Nanobody substitutions against a Bradyrhizobium phage tail assembly protein

A loop phenylalanine stood out on the target, a phage tail assembly protein from Bradyrhizobium, where aliphatic side chains of the starting nanobody gathered around its ring.

Target sequence: MADGENLNGTAAEPKPAAAPDDKIRITLDKQVVAHGEKISELVFREPTGADIEAAGVPATIDFSVDPPRIAFNQREMSAMMVQLAGVPPSTIKNLSSQDWINAAWRLSRFFVPRLTI

Starting nanobody: EVQLVESGGGLVQPGGSLTLSCAASGFTISDYIMAWYRQAPGKKRELVAGIYSGGSTIYMDSVKGRFTISRDNAKNSVYLQMNSLRAEDTAVYYCAAIKISFEPGSESYTYWGQGTLVTVSS

Predicted complex (target, then binder):
């Protein structure tokens, strides 16, 4: 099928993010569907205050262990991924566990006060 | 030969004040989270205060309003001002320099000082 002169199965891709400067690019181990298209990459823009207001602060540092480690709020992190990648929530829900965890780790640096210099 | 050397501990009466200092050598603190931890006898070591490289701070609840952490990157040093001291603040205080990894499989690490004893007693 494809009634898809225009849609289905078109190699119509998710809207690719602009070229990278502050963006996080994640190559996926398993393809997922976004906007009717299989994708192998998620591209996240830098979060804004509006993104935090809408999704929360999805990562913090847990200082109760040595060395300290990143702790995630999984629901807030998935909501943040949806916003930053511009994909439907189902795309994020269908990530493999490894792809979700890798993306969460890569995004976590935006949610702790200035750790990179 | 990374070192963190704490100083300024001692005996103080309840309600008193102390300033702890931590001098770093063998590395530059500017890129690290600097922190003070404490360990009372028979207890786990716990975070007291931390200061991020950009200057943001965190405190355990029981010390908020009484303790202030600060850093001086030019002197490669970090400080803890302790006011309104209480008996439960008695502990060995440790300076720590923390590097967080944001990559799975990469190692975060902590450099530890040797500790300085603070005793709050009548």

That residue, target Phe63, belonged to a largely nonpolar site that included Ile61, Pro68, Ile70, Pro113 and Leu115. Numbering is sequential along each chain and follows no antibody scheme. All structures and binding effects came from computation, and none was measured.

1. The first design combined Tyr52Phe in CDR2 with Ser108Asn in CDR3. Tyr52 had rested on target Ile61, Pro113 and Leu115, and binder Ser108 on target Pro67. Bearing both substitutions, the binder was predicted to bind more strongly and became the baseline. Phe52 added target Phe63 to its contacts, while Asn108 kept Pro67 and hydrogen-bonded to the target Pro68 backbone. Either the less polar ring or the new bond could have been responsible.

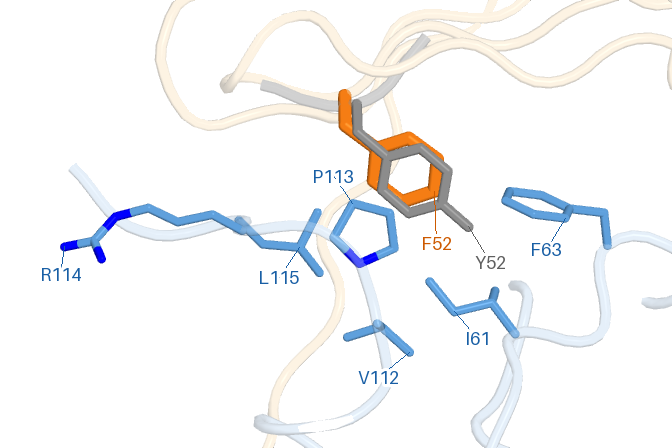
Tyr52Phe, with the old side chain gray, the new one orange, and target residues including Ile61, Phe63, Pro113 and Leu115 blue. In every panel, a dashed line is a polar contact in that particular model; a bond that most other predictions lack is treated as absent in the text.

2. Ile98Leu and Glu103Phe both fell in CDR3, where Ile98 had lain against target Phe63 and Pro68 and Glu103 had grazed target Trp105. The computed effect on binding, judged against the baseline, was a reduction. Leu98 kept the same partners and Phe103 only brushed target Arg109, so the contacts offered no clear cause.

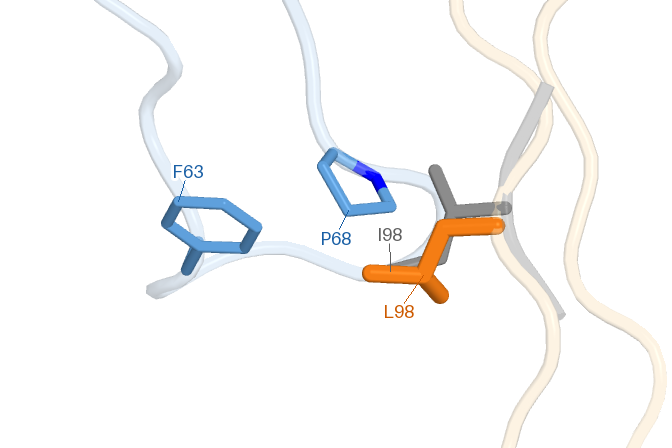
Ile98Leu beside target Phe63 and Pro68.

3. Phe52Leu replaced the CDR2 ring that spanned target Ile61, Phe63, Pro113 and Leu115. The variant was dropped, with weaker predicted binding. Leu52 held only Pro113 and Leu115, apparently too small to bridge both sides of the patch.

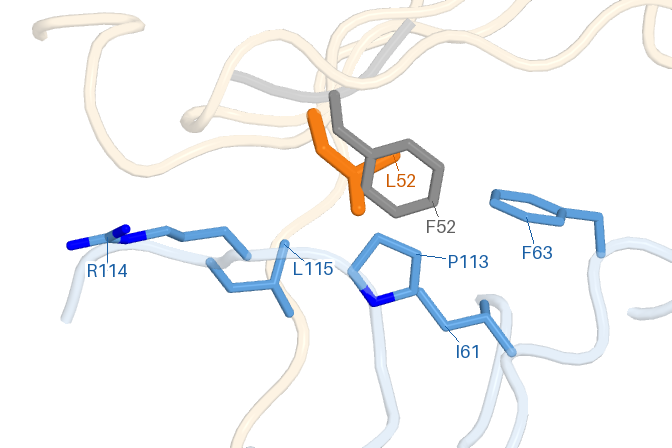
Phe52Leu with target Ile61, Phe63, Pro113 and Leu115.

4. Ser101Arg was paired with Asn108Met in CDR3. Ser101 had skimmed target Trp105, while Asn108 had touched target Pro67 and bonded to the Pro68 backbone. This design was expected to bind far less avidly than the baseline. It could not be placed reliably on the target, leaving no contacts to interpret. A bulky new charge or the loss of the amide's hydrogen bond may have been to blame.

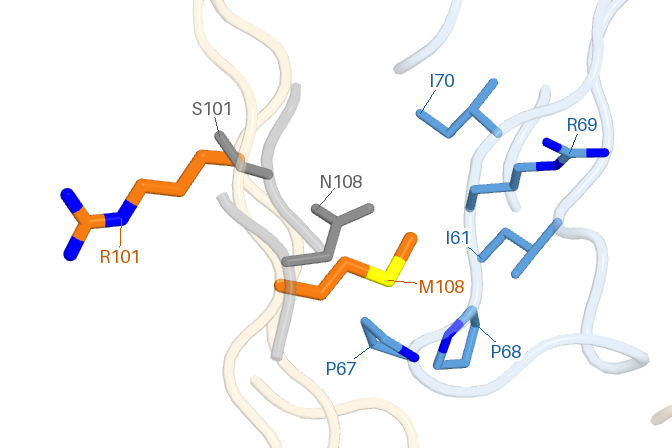
Asn108Met and Ser101Arg with target Ile61, Pro67, Pro68, Arg69 and Ile70.

5. Phe52Val and Phe102Arg replaced two rings. Phe52 had covered the target patch around Ile61 and Pro113. In CDR3, Phe102 had met target Ile70, Ser108, Arg109, Val112 and Leu115, with a backbone hydrogen bond to Trp105. Bearing these substitutions, the binder was modelled as binding far less strongly, and no dependable arrangement emerged. Lost nonpolar packing and a positive charge near target Arg109 were plausible causes that this design could not separate.

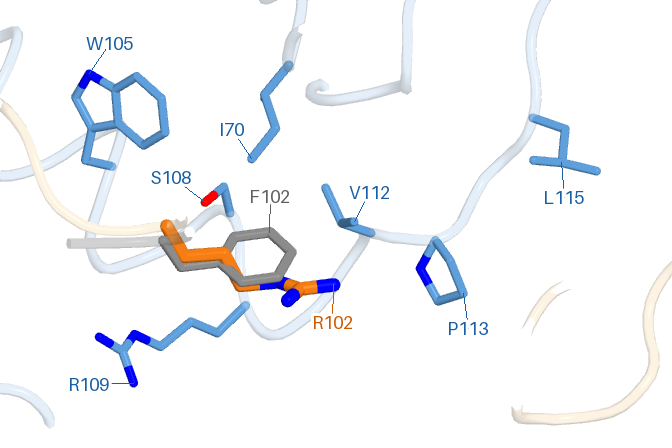
Phe102Arg among target Ile70, Trp105, Arg109, Val112 and Leu115.

6. Glu103Trp put a large aromatic where the CDR3 glutamate had just reached target Trp105. The predicted effect on binding was neutral, and the baseline stood. Trp103 made equally faint contact, suggesting that this position lay at the margin of the interface.

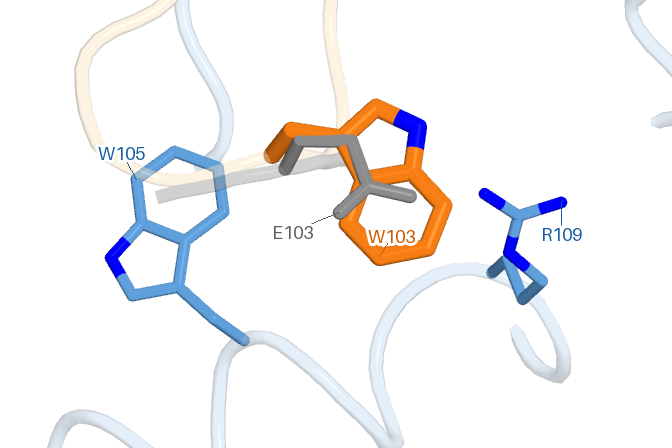
Glu103Trp near target Trp105 and Arg109.

7. Ser101Pro changed another CDR3 residue in glancing contact with target Trp105. The variant was computed to bind worse and was discarded. Pro101 still hardly met Trp105, but binder Ile100 lost target Pro68, while binder Ser53 gained target Leu115. Proline's restricted backbone may have shifted its neighbour out of place.

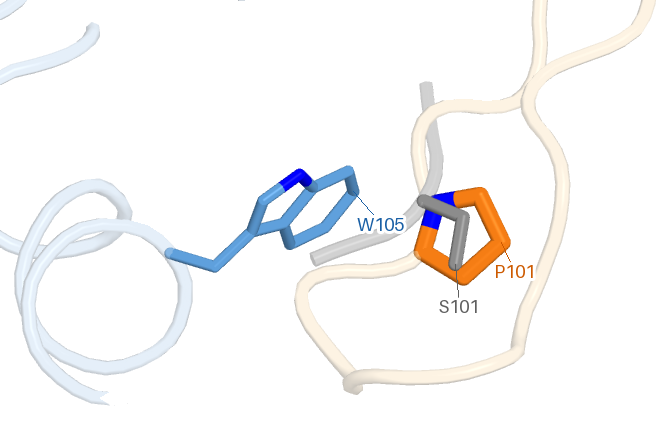
Ser101Pro next to target Trp105.

8. Asn108Trp replaced the CDR3 amide that touched target Pro67 and bonded to the Pro68 backbone. The design was expected to bind about as avidly as the baseline and was not kept. Trp108 spread over target Ile61, Pro68, Arg69, Ile70 and Trp105, but the hydrogen bond disappeared and binder Ile100 lost Pro68 and Ile70. The indole seemed to have traded existing interactions for its own.

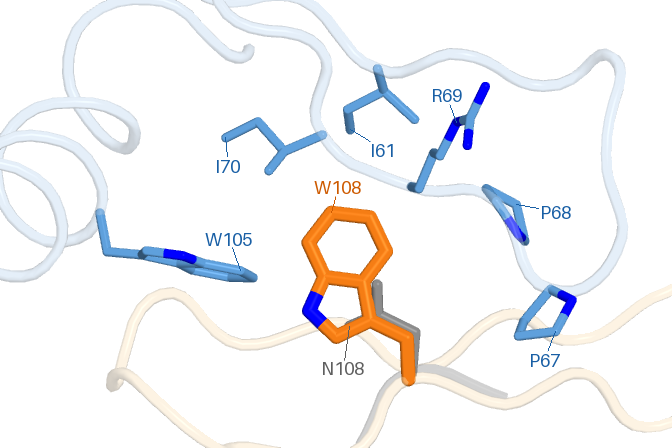
Asn108Trp with target Ile61, Pro67, Pro68, Arg69, Ile70 and Trp105.

9. Phe52Met put a flexible chain in place of the ring lying on target Ile61, Phe63, Pro113 and Leu115. With this substitution, the binder was predicted to bind less strongly. Met52 retained only Ile61 and Phe63, the half that leucine had lost, and a new salt bridge from binder Glu103 to target Arg109 did not compensate. Covering the patch appeared to take a broad ring.

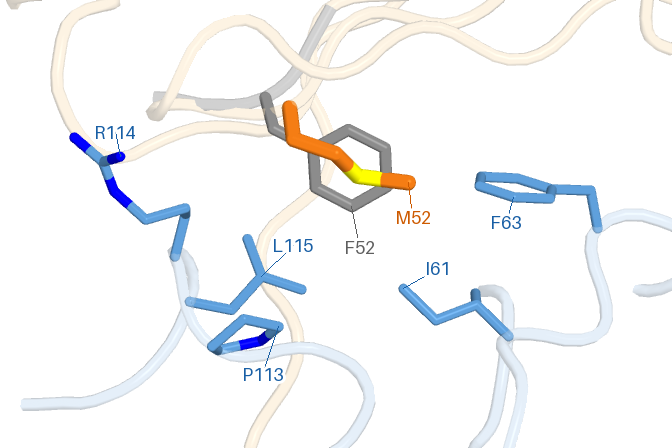
Phe52Met with target Ile61, Phe63, Pro113 and Leu115.

10. Ser53Gly removed a CDR2 side chain at a position that hydrogen-bonded to the target Arg114 backbone. The computed effect on binding was an improvement, and this design became the baseline. Gly53 only skirted target Arg114 through Ile117, but binder Gly54 now formed a backbone-to-backbone hydrogen bond with Arg114. Glycine probably let the turn settle against the target's tail.

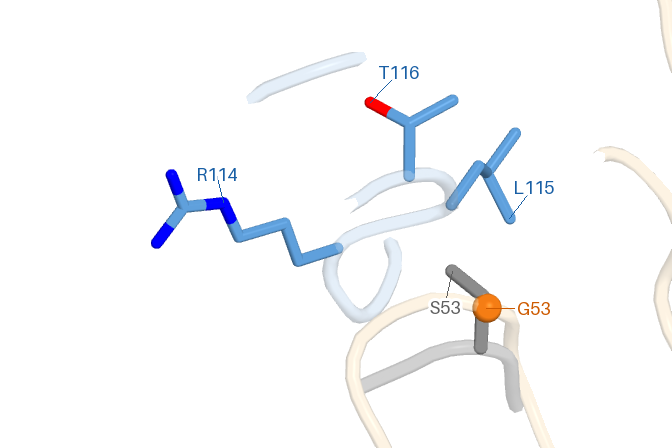
Ser53Gly alongside target Arg114, Leu115 and Thr116.

11. Phe102Leu shrank the CDR3 side chain seated among target Ile70, Ser108, Arg109, Val112 and Leu115. The variant was a keeper, predicted to bind better, and became the baseline. Leu102 retained Ile70, Arg109 and Leu115, and binder Asp31 gained target Thr116. Despite having fewer partners, leucine may have fitted more comfortably beside the target helix.

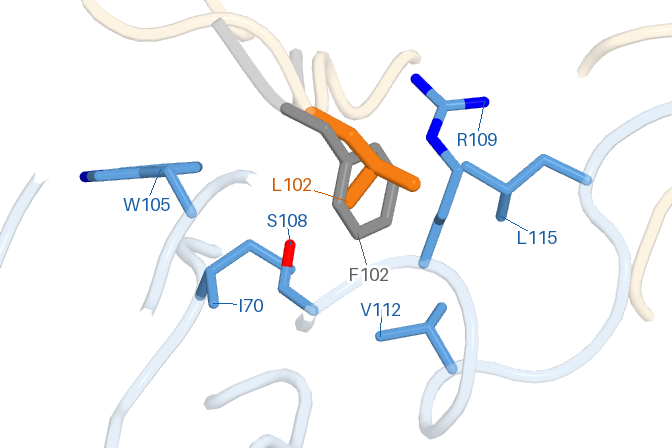
Phe102Leu among target Ile70, Ser108, Arg109, Val112 and Leu115.

12. Asp31Val in CDR1 accompanied Pro104Val in CDR3. Asp31 had leaned on target Thr116, and Pro104 on target Trp105. This binder was expected to bind less avidly than the baseline. Val31 scarcely reached target Leu115 and Val104 found no lasting partner, so either lost contact could have mattered.

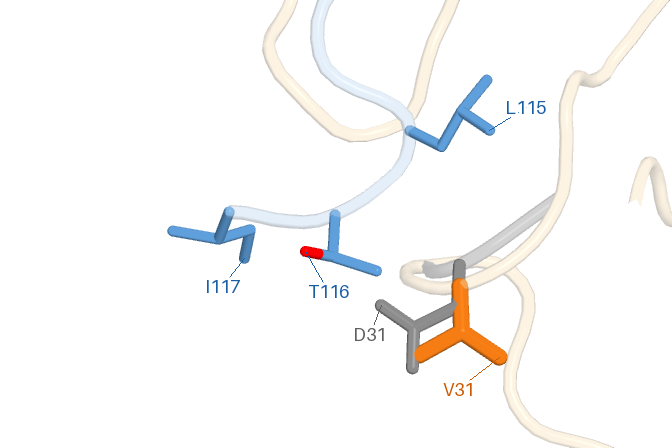
Asp31Val near target Leu115, Thr116 and Ile117.

13. Glu103Ser removed the CDR3 charge at the fringe of target Trp105. Bearing this substitution, the binder had essentially unchanged predicted strength, and the baseline stayed. Ser103 also just grazed Trp105, again consistent with a peripheral position.

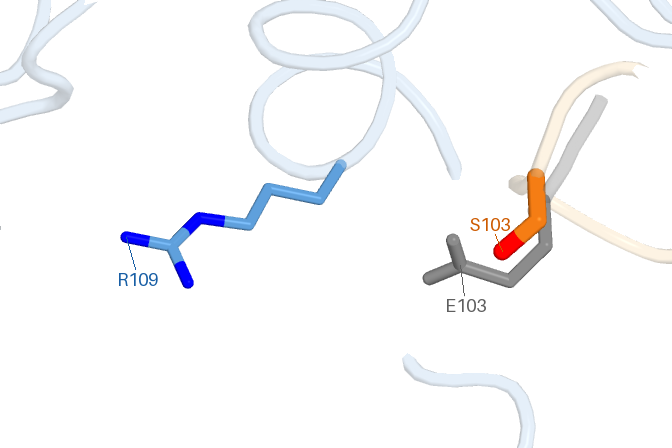
Glu103Ser with target Arg109.

14. Gly54Tyr in CDR2 came with Tyr109Gln in CDR3. Gly54 had made the backbone bond to target Arg114, and binder Tyr109 had lightly touched target Pro67. The modelled effect on binding was a reduction. Tyr54 lay against and hydrogen-bonded to target Arg114, Thr116 and Ile117, while Gln109 remained marginal. The richer contacts did not explain the result, though losing the backbone pairing or the Tyr109 ring might have.

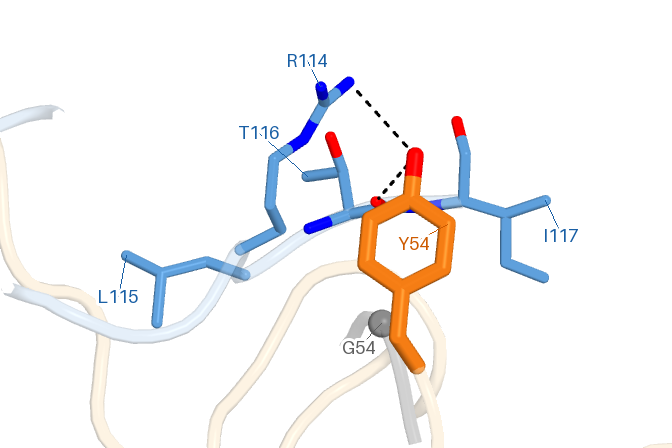
Gly54Tyr with target Arg114, Leu115, Thr116 and Ile117.

15. Phe52Gly removed the CDR2 ring, which in this baseline rested on target Ile61, Pro113 and Leu115. The variant was dropped, with far worse predicted binding. Gly52 merely brushed target Arg114, and binder Asp31 and Leu102 lost target Thr116 and Leu115, respectively. The ring therefore seemed to support packing by the other loops too.

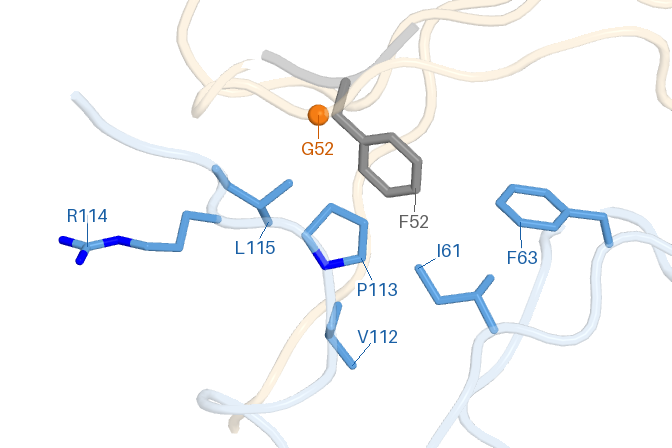
Phe52Gly with target Ile61, Phe63, Pro113, Arg114 and Leu115.

16. Gly53Ile and Gly54Trp enlarged the CDR2 turn, where Gly53 had skirted the target's tail and Gly54 had bonded to target Arg114. The design was expected to bind about as avidly as the baseline, which was retained. Ile53 contacted target Leu115, Thr116 and Ile117, and Trp54 met Arg114 and Ile117. Binder Phe52 regained target Phe63, and binder Asp31 moved from Thr116 to Ile117. The added packing may simply have offset the lost backbone bond.

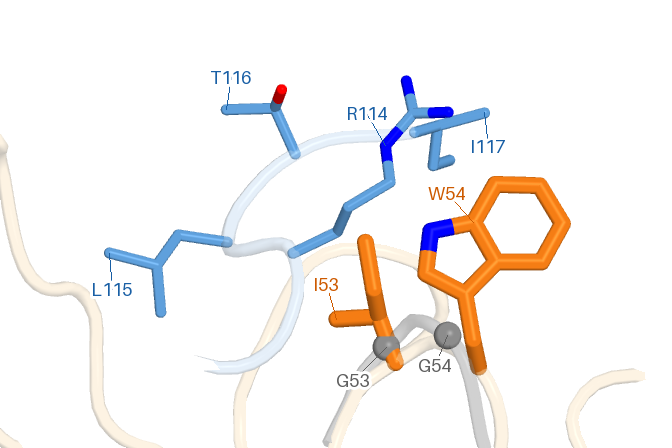
Gly53Ile and Gly54Trp along target Arg114, Leu115, Thr116 and Ile117.

The best overall was design 11, carrying Tyr52Phe, Ser53Gly, Phe102Leu and Ser108Asn. It was predicted to bind far better than the starting nanobody, with moderate confidence in its modelled interface.

Final nanobody: EVQLVESGGGLVQPGGSLTLSCAASGFTISDYIMAWYRQAPGKKRELVAGIFGGGSTIYMDSVKGRFTISRDNAKNSVYLQMNSLRAEDTAVYYCAAIKISLEPGSENYTYWGQGTLVTVSS

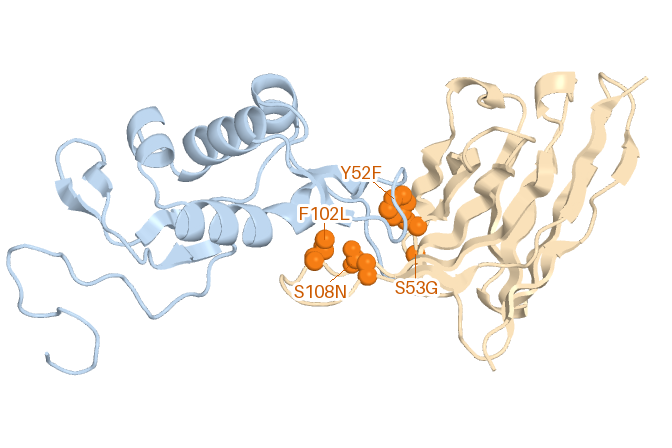
The final complex, with the target pale blue, the binder pale orange, and side chains that differ from the start as orange spheres.

The predictions favored a binder with a closely fitted nonpolar core. Binder position 52 did best with an aromatic ring across target Ile61, Pro113 and Leu115, and position 102 preferred leucine to phenylalanine. Binder Ile33, Leu47, Ile58 and Ile98 surrounded target Phe63, while binder Ile100 covered target Pro68 and Ile70, although none of these was tested alone. Around that core, the favored design had glycine at 53 and hydrogen bonds from binder Gly54 to target Arg114, binder Asn108 to target Pro68, and binder Thr110 and Trp112 to target Asp66.

The predictions disfavored leucine, methionine and especially glycine at binder position 52, along with proline at 101. Arginine at 101 or 102 warranted caution, though each appeared only with a second substitution. Position 103 tolerated both small and large side chains, and extra bulk at 53, 54 or 108 added contacts without improving computed binding.